Biochemist: The target is a (deoxy)nucleoside triphosphate pyrophosphohydrolase from Austwickia.

Target sequence: MTRDQDHHALATGPTVPGYRPHGDDQHIGVVGVALVDSLARPTQLLAARRNGPPALAGRWELPGGKVEAGESWTEAAQREIREELGVDIRLGDFLPGPGLGHLWRLGPRHVMGVWLAETTCGTPCARQDHDEIRWLDRACLHDIDWLEGDLPVVGTLKDRLRG

Starting minibinder: MMSAEELKKEWKKKVDDFEAAGASEEQAKQFAKEIAEEFVKKGGEEAVKKLMEWAKKEDTPMSILALEAFKEALKRLKEQQ

Structure prediction before any mutation:
Amino acid sequence: MTRDQDHHALATGPTVPGYRPHGDDQHIGVVGVALVDSLARPTQLLAARRNGPPALAGRWELPGGKVEAGESWTEAAQREIREELGVDIRLGDFLPGPGLGHLWRLGPRHVMGVWLAETTCGTPCARQDHDEIRWLDRACLHDIDWLEGDLPVVGTLKDRLRG
Amino acid sequence: MMSAEELKKEWKKKVDDFEAAGASEEQAKQFAKEIAEEFVKKGGEEAVKKLMEWAKKEDTPMSILALEAFKEALKRLKEQQ
């Protein structure tokens, strides 16, 4: 019974020695949002299909984006979801990754912090950078063409979905 | 036509957005090719050559891929003339 006391790791999770969200020679933070149908009983995950650039058009990802200067990770999550899906969310658990600071590697200079979330107001719809969204059941998580950087996260999320 | 400074600004934005997506190495190569073709069209040979000098100093994985792609795009442009 130490999960609540392990909440210390979530409070310090995105903190990586030498990491800065907008550093010029450090890793850049990206928030990914695992938007589920319900945090209490998650059965579906929302995926968003990119409309560009041409090299990435048609590939699927967790909605999210770069953490901006002066912004916390969780503030970035709220902002990105409003921009990309047009809804408000309530954040749930931080999903720890295998990397330093419990983050997921996206590339040489980019790391991703992932939070579970549910919608509190509105119905998600594709906006701006996406042309489609899709709710995926546990059994269907790999029926779409995920970006390479999202695949490890999706694999872990499968264990979090019911059914 | 766009100046080298305008192309550099656009490059920085496009690369920052692309790198945040967690794409594969093959997608990064394709992206570099797409940008190089676009920038030759938008800025012409002289602006792209100036941009390439800046990219050499940048010395990042994406700038290295871009230099290769710009060289190929300029070569194709000259072959068509």

Structural biologist: Every structure here, and every gain, loss or tie in binding, is computed rather than measured.

Biochemist: The binder's loop residue Gly22 makes a backbone-to-backbone hydrogen bond with target Gly149. Suppose tryptophan were in place of Gly22. Would this be a poorer binder?

Structural biologist: Yes, a much poorer one by prediction, with no reliable placement on the target. Such a close backbone approach probably leaves no room for a large ring.

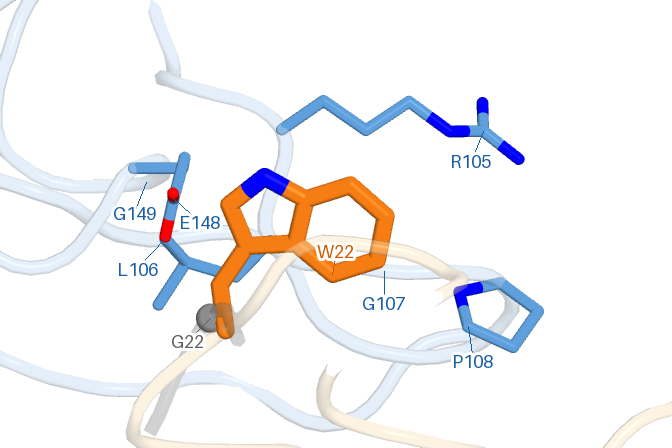
Tryptophan in place of Gly22 near target Leu106, Glu148 and Gly149, with the old residue gray, the new orange and the target blue. Here and below, any dashes link polar atoms that lie close in one sampled model; a bond that most other predictions lack is treated as absent in the text.

Biochemist: Give me a call on phenylalanine in place of Asp16 with valine in place of Ala23: keep, cut or indifferent? The old residues graze the target, Asp16 at Lys66 and His110, Ala23 at Leu56.

Structural biologist: Cut; predicted binding worsens sharply, and the binding mode becomes uncertain. Lost charge or added bulk could be responsible.

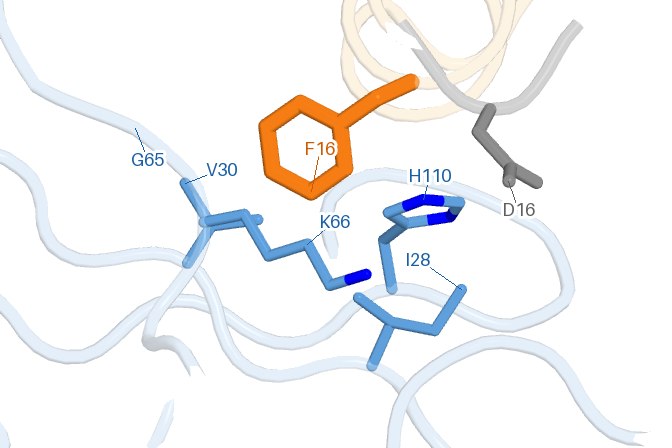
Phenylalanine in place of Asp16, near target Ile28, Lys66 and His110.

Biochemist: Next are aspartate in place of Gln27, which rests against target Leu56, and lysine in place of Glu68, which has no lasting target contact. Is binding preserved, improved or reduced?

Structural biologist: Improved, in the model, so this becomes the template for further edits. Asp27 keeps the Leu56 contact and adds a salt bridge to target Arg59, while Lys68 makes no contact. The charge pair is a plausible cause, though not isolated.

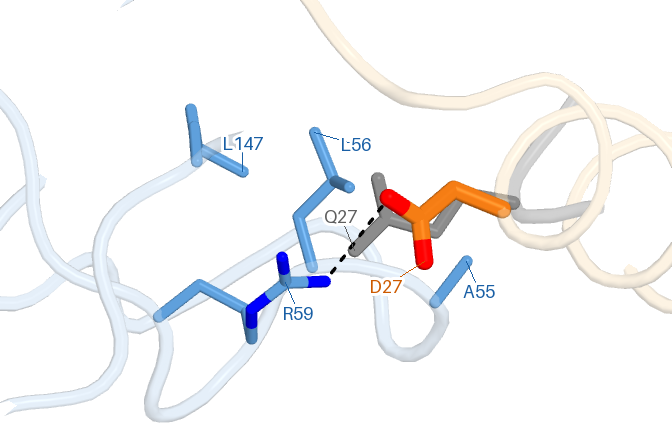
Aspartate in place of Gln27, with target Ala55, Leu56 and Arg59.

Biochemist: In this template, Asp16 and Asp17 on helix 1 both form salt bridges with target Lys66. Is methionine in place of Asp16, with proline in place of Asp17, bad news?

Structural biologist: Yes, predicted binding suffers badly, and no dependable complex emerges. Both negative charges are gone, and proline may also distort the helix.

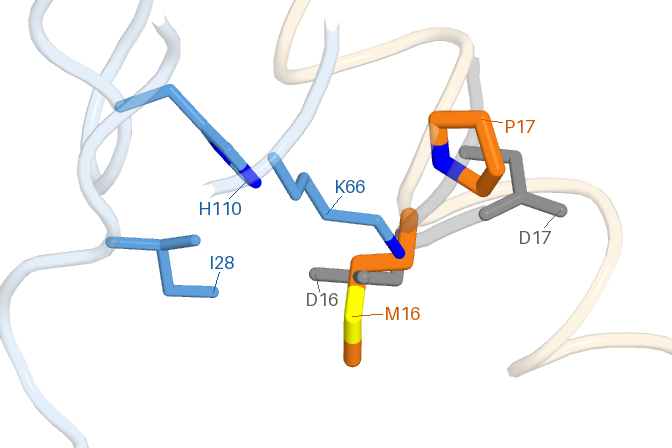
Methionine in place of Asp16 and proline in place of Asp17, laid onto the template's pose near target Lys66 and His110.

Biochemist: Take leucine in place of Lys12 and lysine in place of Glu45, where neither original steadily touches the target. Is that a gain-of-binding variant?

Structural biologist: Yes, it gains predicted binding and becomes the template. Neither new residue engages the target, but binder Ala20 now leans on target His110, so the effect may be indirect.

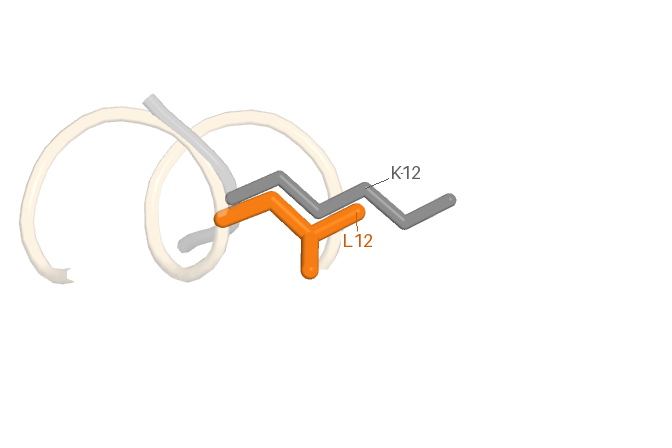
Leucine in place of Lys12, with no target residue close enough to draw.

Biochemist: On helix 2, Glu25 brushes target Glu148 and Phe31 lies against target Pro53. How does alanine in place of Glu25, with leucine in place of Phe31, compare with the template?

Structural biologist: It probably underperforms by a wide margin. Ala25 still brushes Glu148, and Leu31 meets target Pro53 and Ala55, so the contacts explain little. An aromatic face may suit proline better, but either edit could be responsible.

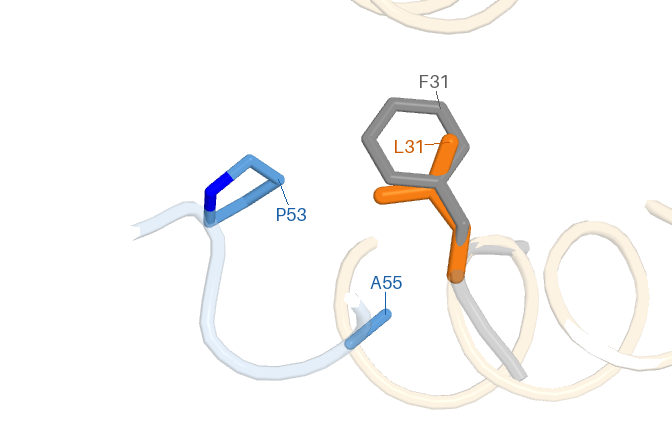
Leucine in place of Phe31, beside target Pro53 and Ala55.

Biochemist: Suppose we had glutamate in place of Asp17 and leucine in place of Ala21. Asp17 pairs with target Lys66, and Ala21 skims target Arg50, Leu56, Leu147 and Asp150. A poorer binder?

Structural biologist: Yes, the prediction is poorer. Leu21 settles against Arg50 and Leu56, but Glu17 loses the salt bridge. Its extra carbon may misplace the charge.

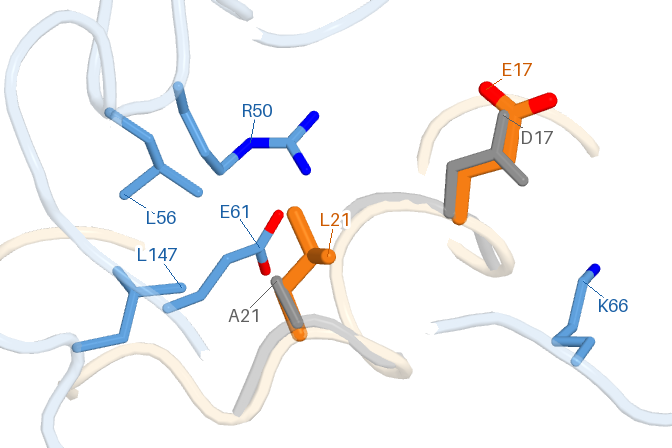
Leucine in place of Ala21 and glutamate in place of Asp17, with target Arg50, Leu56 and Lys66.

Biochemist: Your call on glutamate in place of Asp16 with arginine in place of Glu19? Asp16 bridges to target Lys66 and hydrogen-bonds to target His110, while Glu19 just reaches target Leu106 and His110.

Structural biologist: Cut; modelled binding drops steeply, with no trustworthy pose. The longer acid may fit poorly, or arginine may be unwelcome on a surface bearing Lys66 and Arg109.

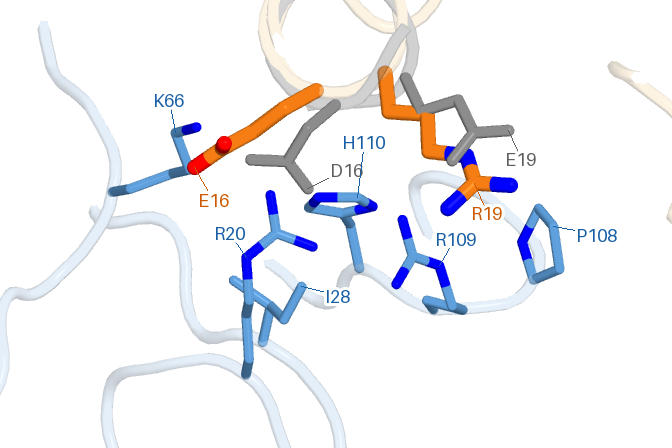
Glutamate in place of Asp16 and arginine in place of Glu19, laid onto the template's pose near target Lys66, Arg109 and His110.

Biochemist: Now lysine in place of Gly22, the partner of target Gly149, and valine in place of Glu34, which touches target Pro54 and Ala55 and hydrogen-bonds to the Ala55 backbone. Preserved, improved or reduced?

Structural biologist: Greatly reduced, by prediction, and the binder cannot be placed reliably. As with tryptophan, a side chain may crowd position 22, but valine also cannot make Glu34's hydrogen bond.

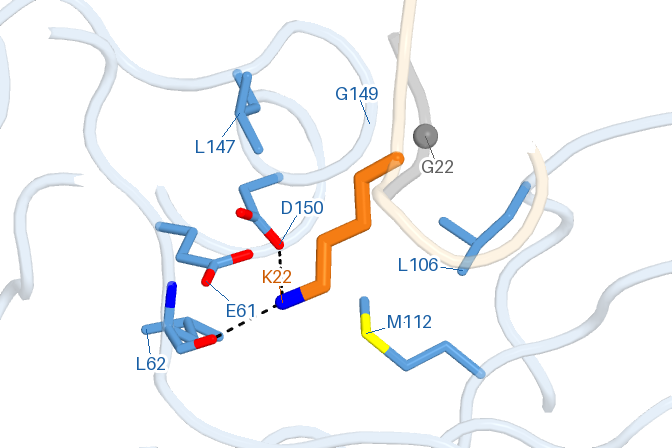
Lysine in place of Gly22, near target Leu147, Gly149 and Asp150.

Biochemist: Is valine in place of the binder's Ala55, with leucine in place of Ala73, bad news? Neither alanine has a steady target contact.

Structural biologist: No, good news: computed binding rises, and this is the new template. Neither replacement engages the target. They might firm up helices 3 and 4, but the contacts give no explanation.

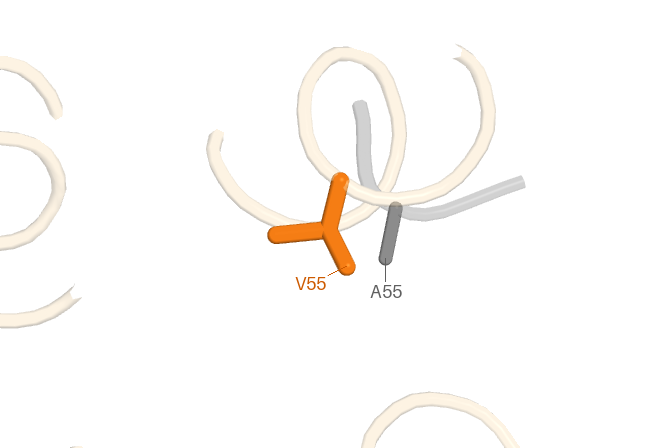
Valine in place of binder Ala55, with no target residue close enough to draw.

Biochemist: Asp16 sits against target Lys66, salt-bridging to it and hydrogen-bonding to target His110. Does glutamine in place of Asp16, alone, count as a gain?

Structural biologist: No, it loses a great deal of predicted binding. Gln16 only grazes those two residues. This single edit suggests the site needs a negative charge, a short reach, or both.

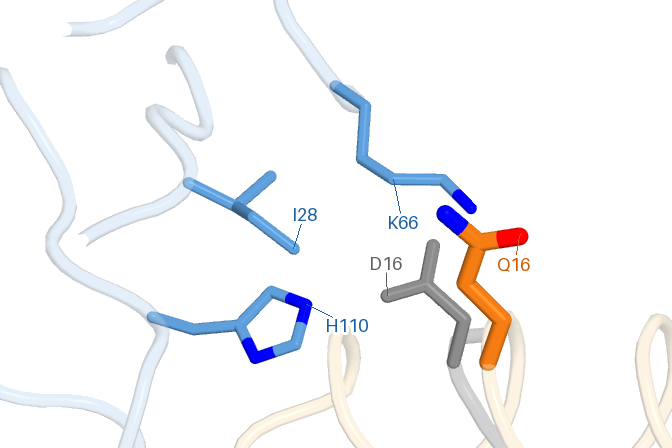
Glutamine in place of Asp16, with target Ile28, Lys66 and His110.

Biochemist: Evaluate leucine in place of Ala21 by itself. The alanine still lightly touches target Arg50, Leu56, Leu147 and Asp150.

Structural biologist: It probably matches the template, which stays. Leucine again nestles against Arg50 and Leu56, to no apparent benefit. That points to Glu17 as the earlier pair's problem, although the template has since changed.

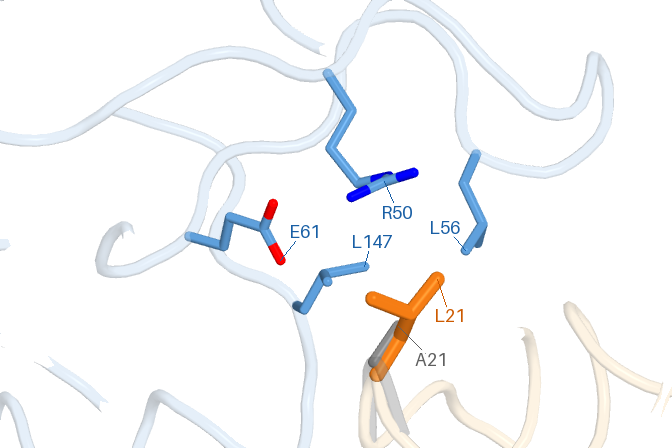
Leucine in place of Ala21, with target Arg50, Leu56 and Leu147.

Biochemist: Suppose glutamate were in place of Leu12, which makes no regular target contact. Would the binder be poorer?

Structural biologist: No, it is predicted to be about as good, and we retain leucine. Glu12 makes no contact either, though binder Asp16 gains a backbone hydrogen bond with target His110. Leucine itself seems dispensable here.

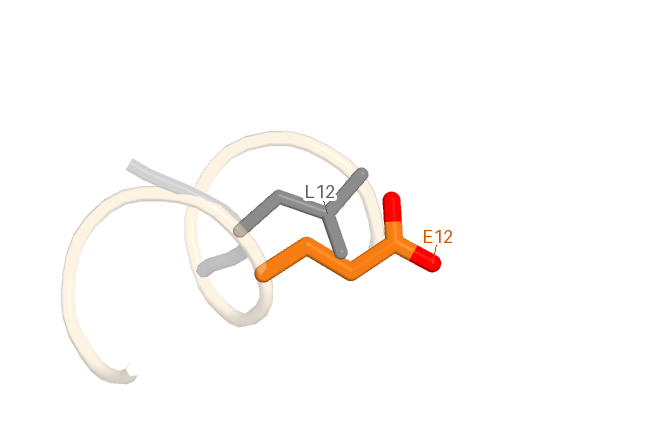
Glutamate in place of Leu12, with no target residue close enough to draw.

Biochemist: Keep, cut or indifferent on glutamate in place of Asp16 with arginine in place of Ser24? Asp16 holds target Lys66 and His110, and the loop's Ser24 rests on target Glu148.

Structural biologist: Cut; expected binding is far worse. Glu16 touches Lys66 without the salt bridge or the His110 hydrogen bond, and binder Ala20 loses His110 too. Arg24 still meets Glu148 but brings positive charge near target Arg59. Both edits could contribute.

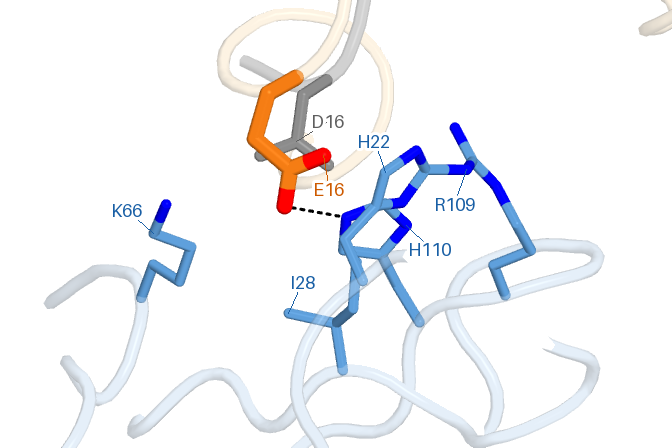
Glutamate in place of Asp16, with target Lys66, Arg109 and His110.

Biochemist: Phe18 on helix 1 lies against target Leu56. With tyrosine in place of Phe18, is binding preserved, improved or reduced?

Structural biologist: Heavily reduced, in the prediction. Tyr18 keeps the Leu56 contact, so the cause is unclear. The added hydroxyl may be costly to bury in nonpolar surroundings.

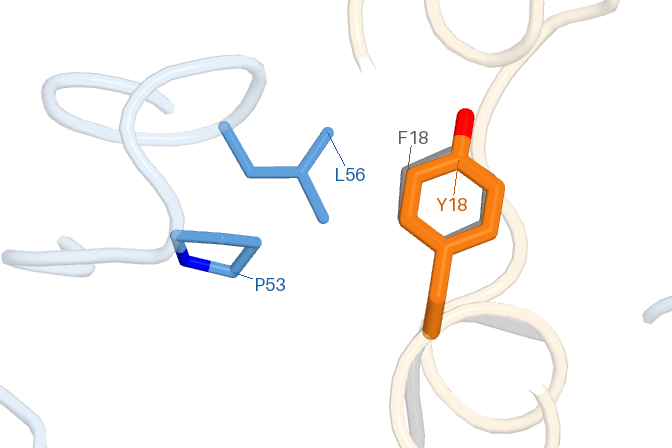
Tyrosine in place of Phe18, beside target Pro53 and Leu56.

Biochemist: Is lysine in place of Ile64 bad news? That helix 4 isoleucine has no persistent target contact.

Structural biologist: No, very good news: predicted binding rises greatly, and this becomes the template. Lys64 makes no steady contact either, so the interface does not explain the gain.

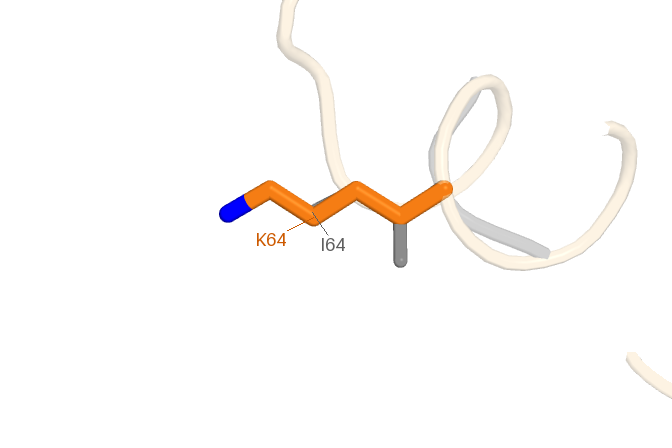
Lysine in place of Ile64, with no target residue close enough to draw.

Biochemist: Which design is best overall?

Structural biologist: That one, carrying Leu12, Asp27, Lys45, Val55, Lys64, Lys68 and Leu73. It is predicted to bind far better than the starting design, with a confidently modelled interface.

Final sequence: MMSAEELKKEWLKKVDDFEAAGASEEDAKQFAKEIAEEFVKKGGKEAVKKLMEWVKKEDTPMSKLALKAFKELLKRLKEQQ

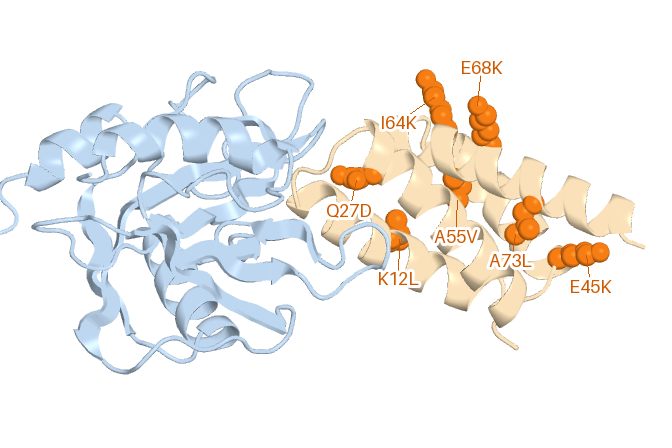
The final complex, with the target pale blue, the binder pale orange and side chains that differ from the start as orange spheres.

Biochemist: What does this target want from a binder?

Structural biologist: The predictions favor short acids at binder positions 16 and 17 facing target Lys66, with Asp16 also bonding to His110, and an aspartate at 27 paired with target Arg59. They favor Phe18 against target Leu56, and Gly22 for a close backbone approach to target Gly149. Phe31 on target Pro53 and Glu34 at the target's Ala55 backbone look worth keeping, though neither is tested alone. Binder Ala20, Ala23, Ser24 and Gln30 supply further contacts.

The models argue against lengthening or neutralizing the helix 1 acids, bulk at 22, a hydroxyl on Phe18 and, less certainly, arginine at 19 or 24. Positions 12 and 21 appear tolerant. Positions away from the interface deserve attention too, especially 64, where lysine is favored.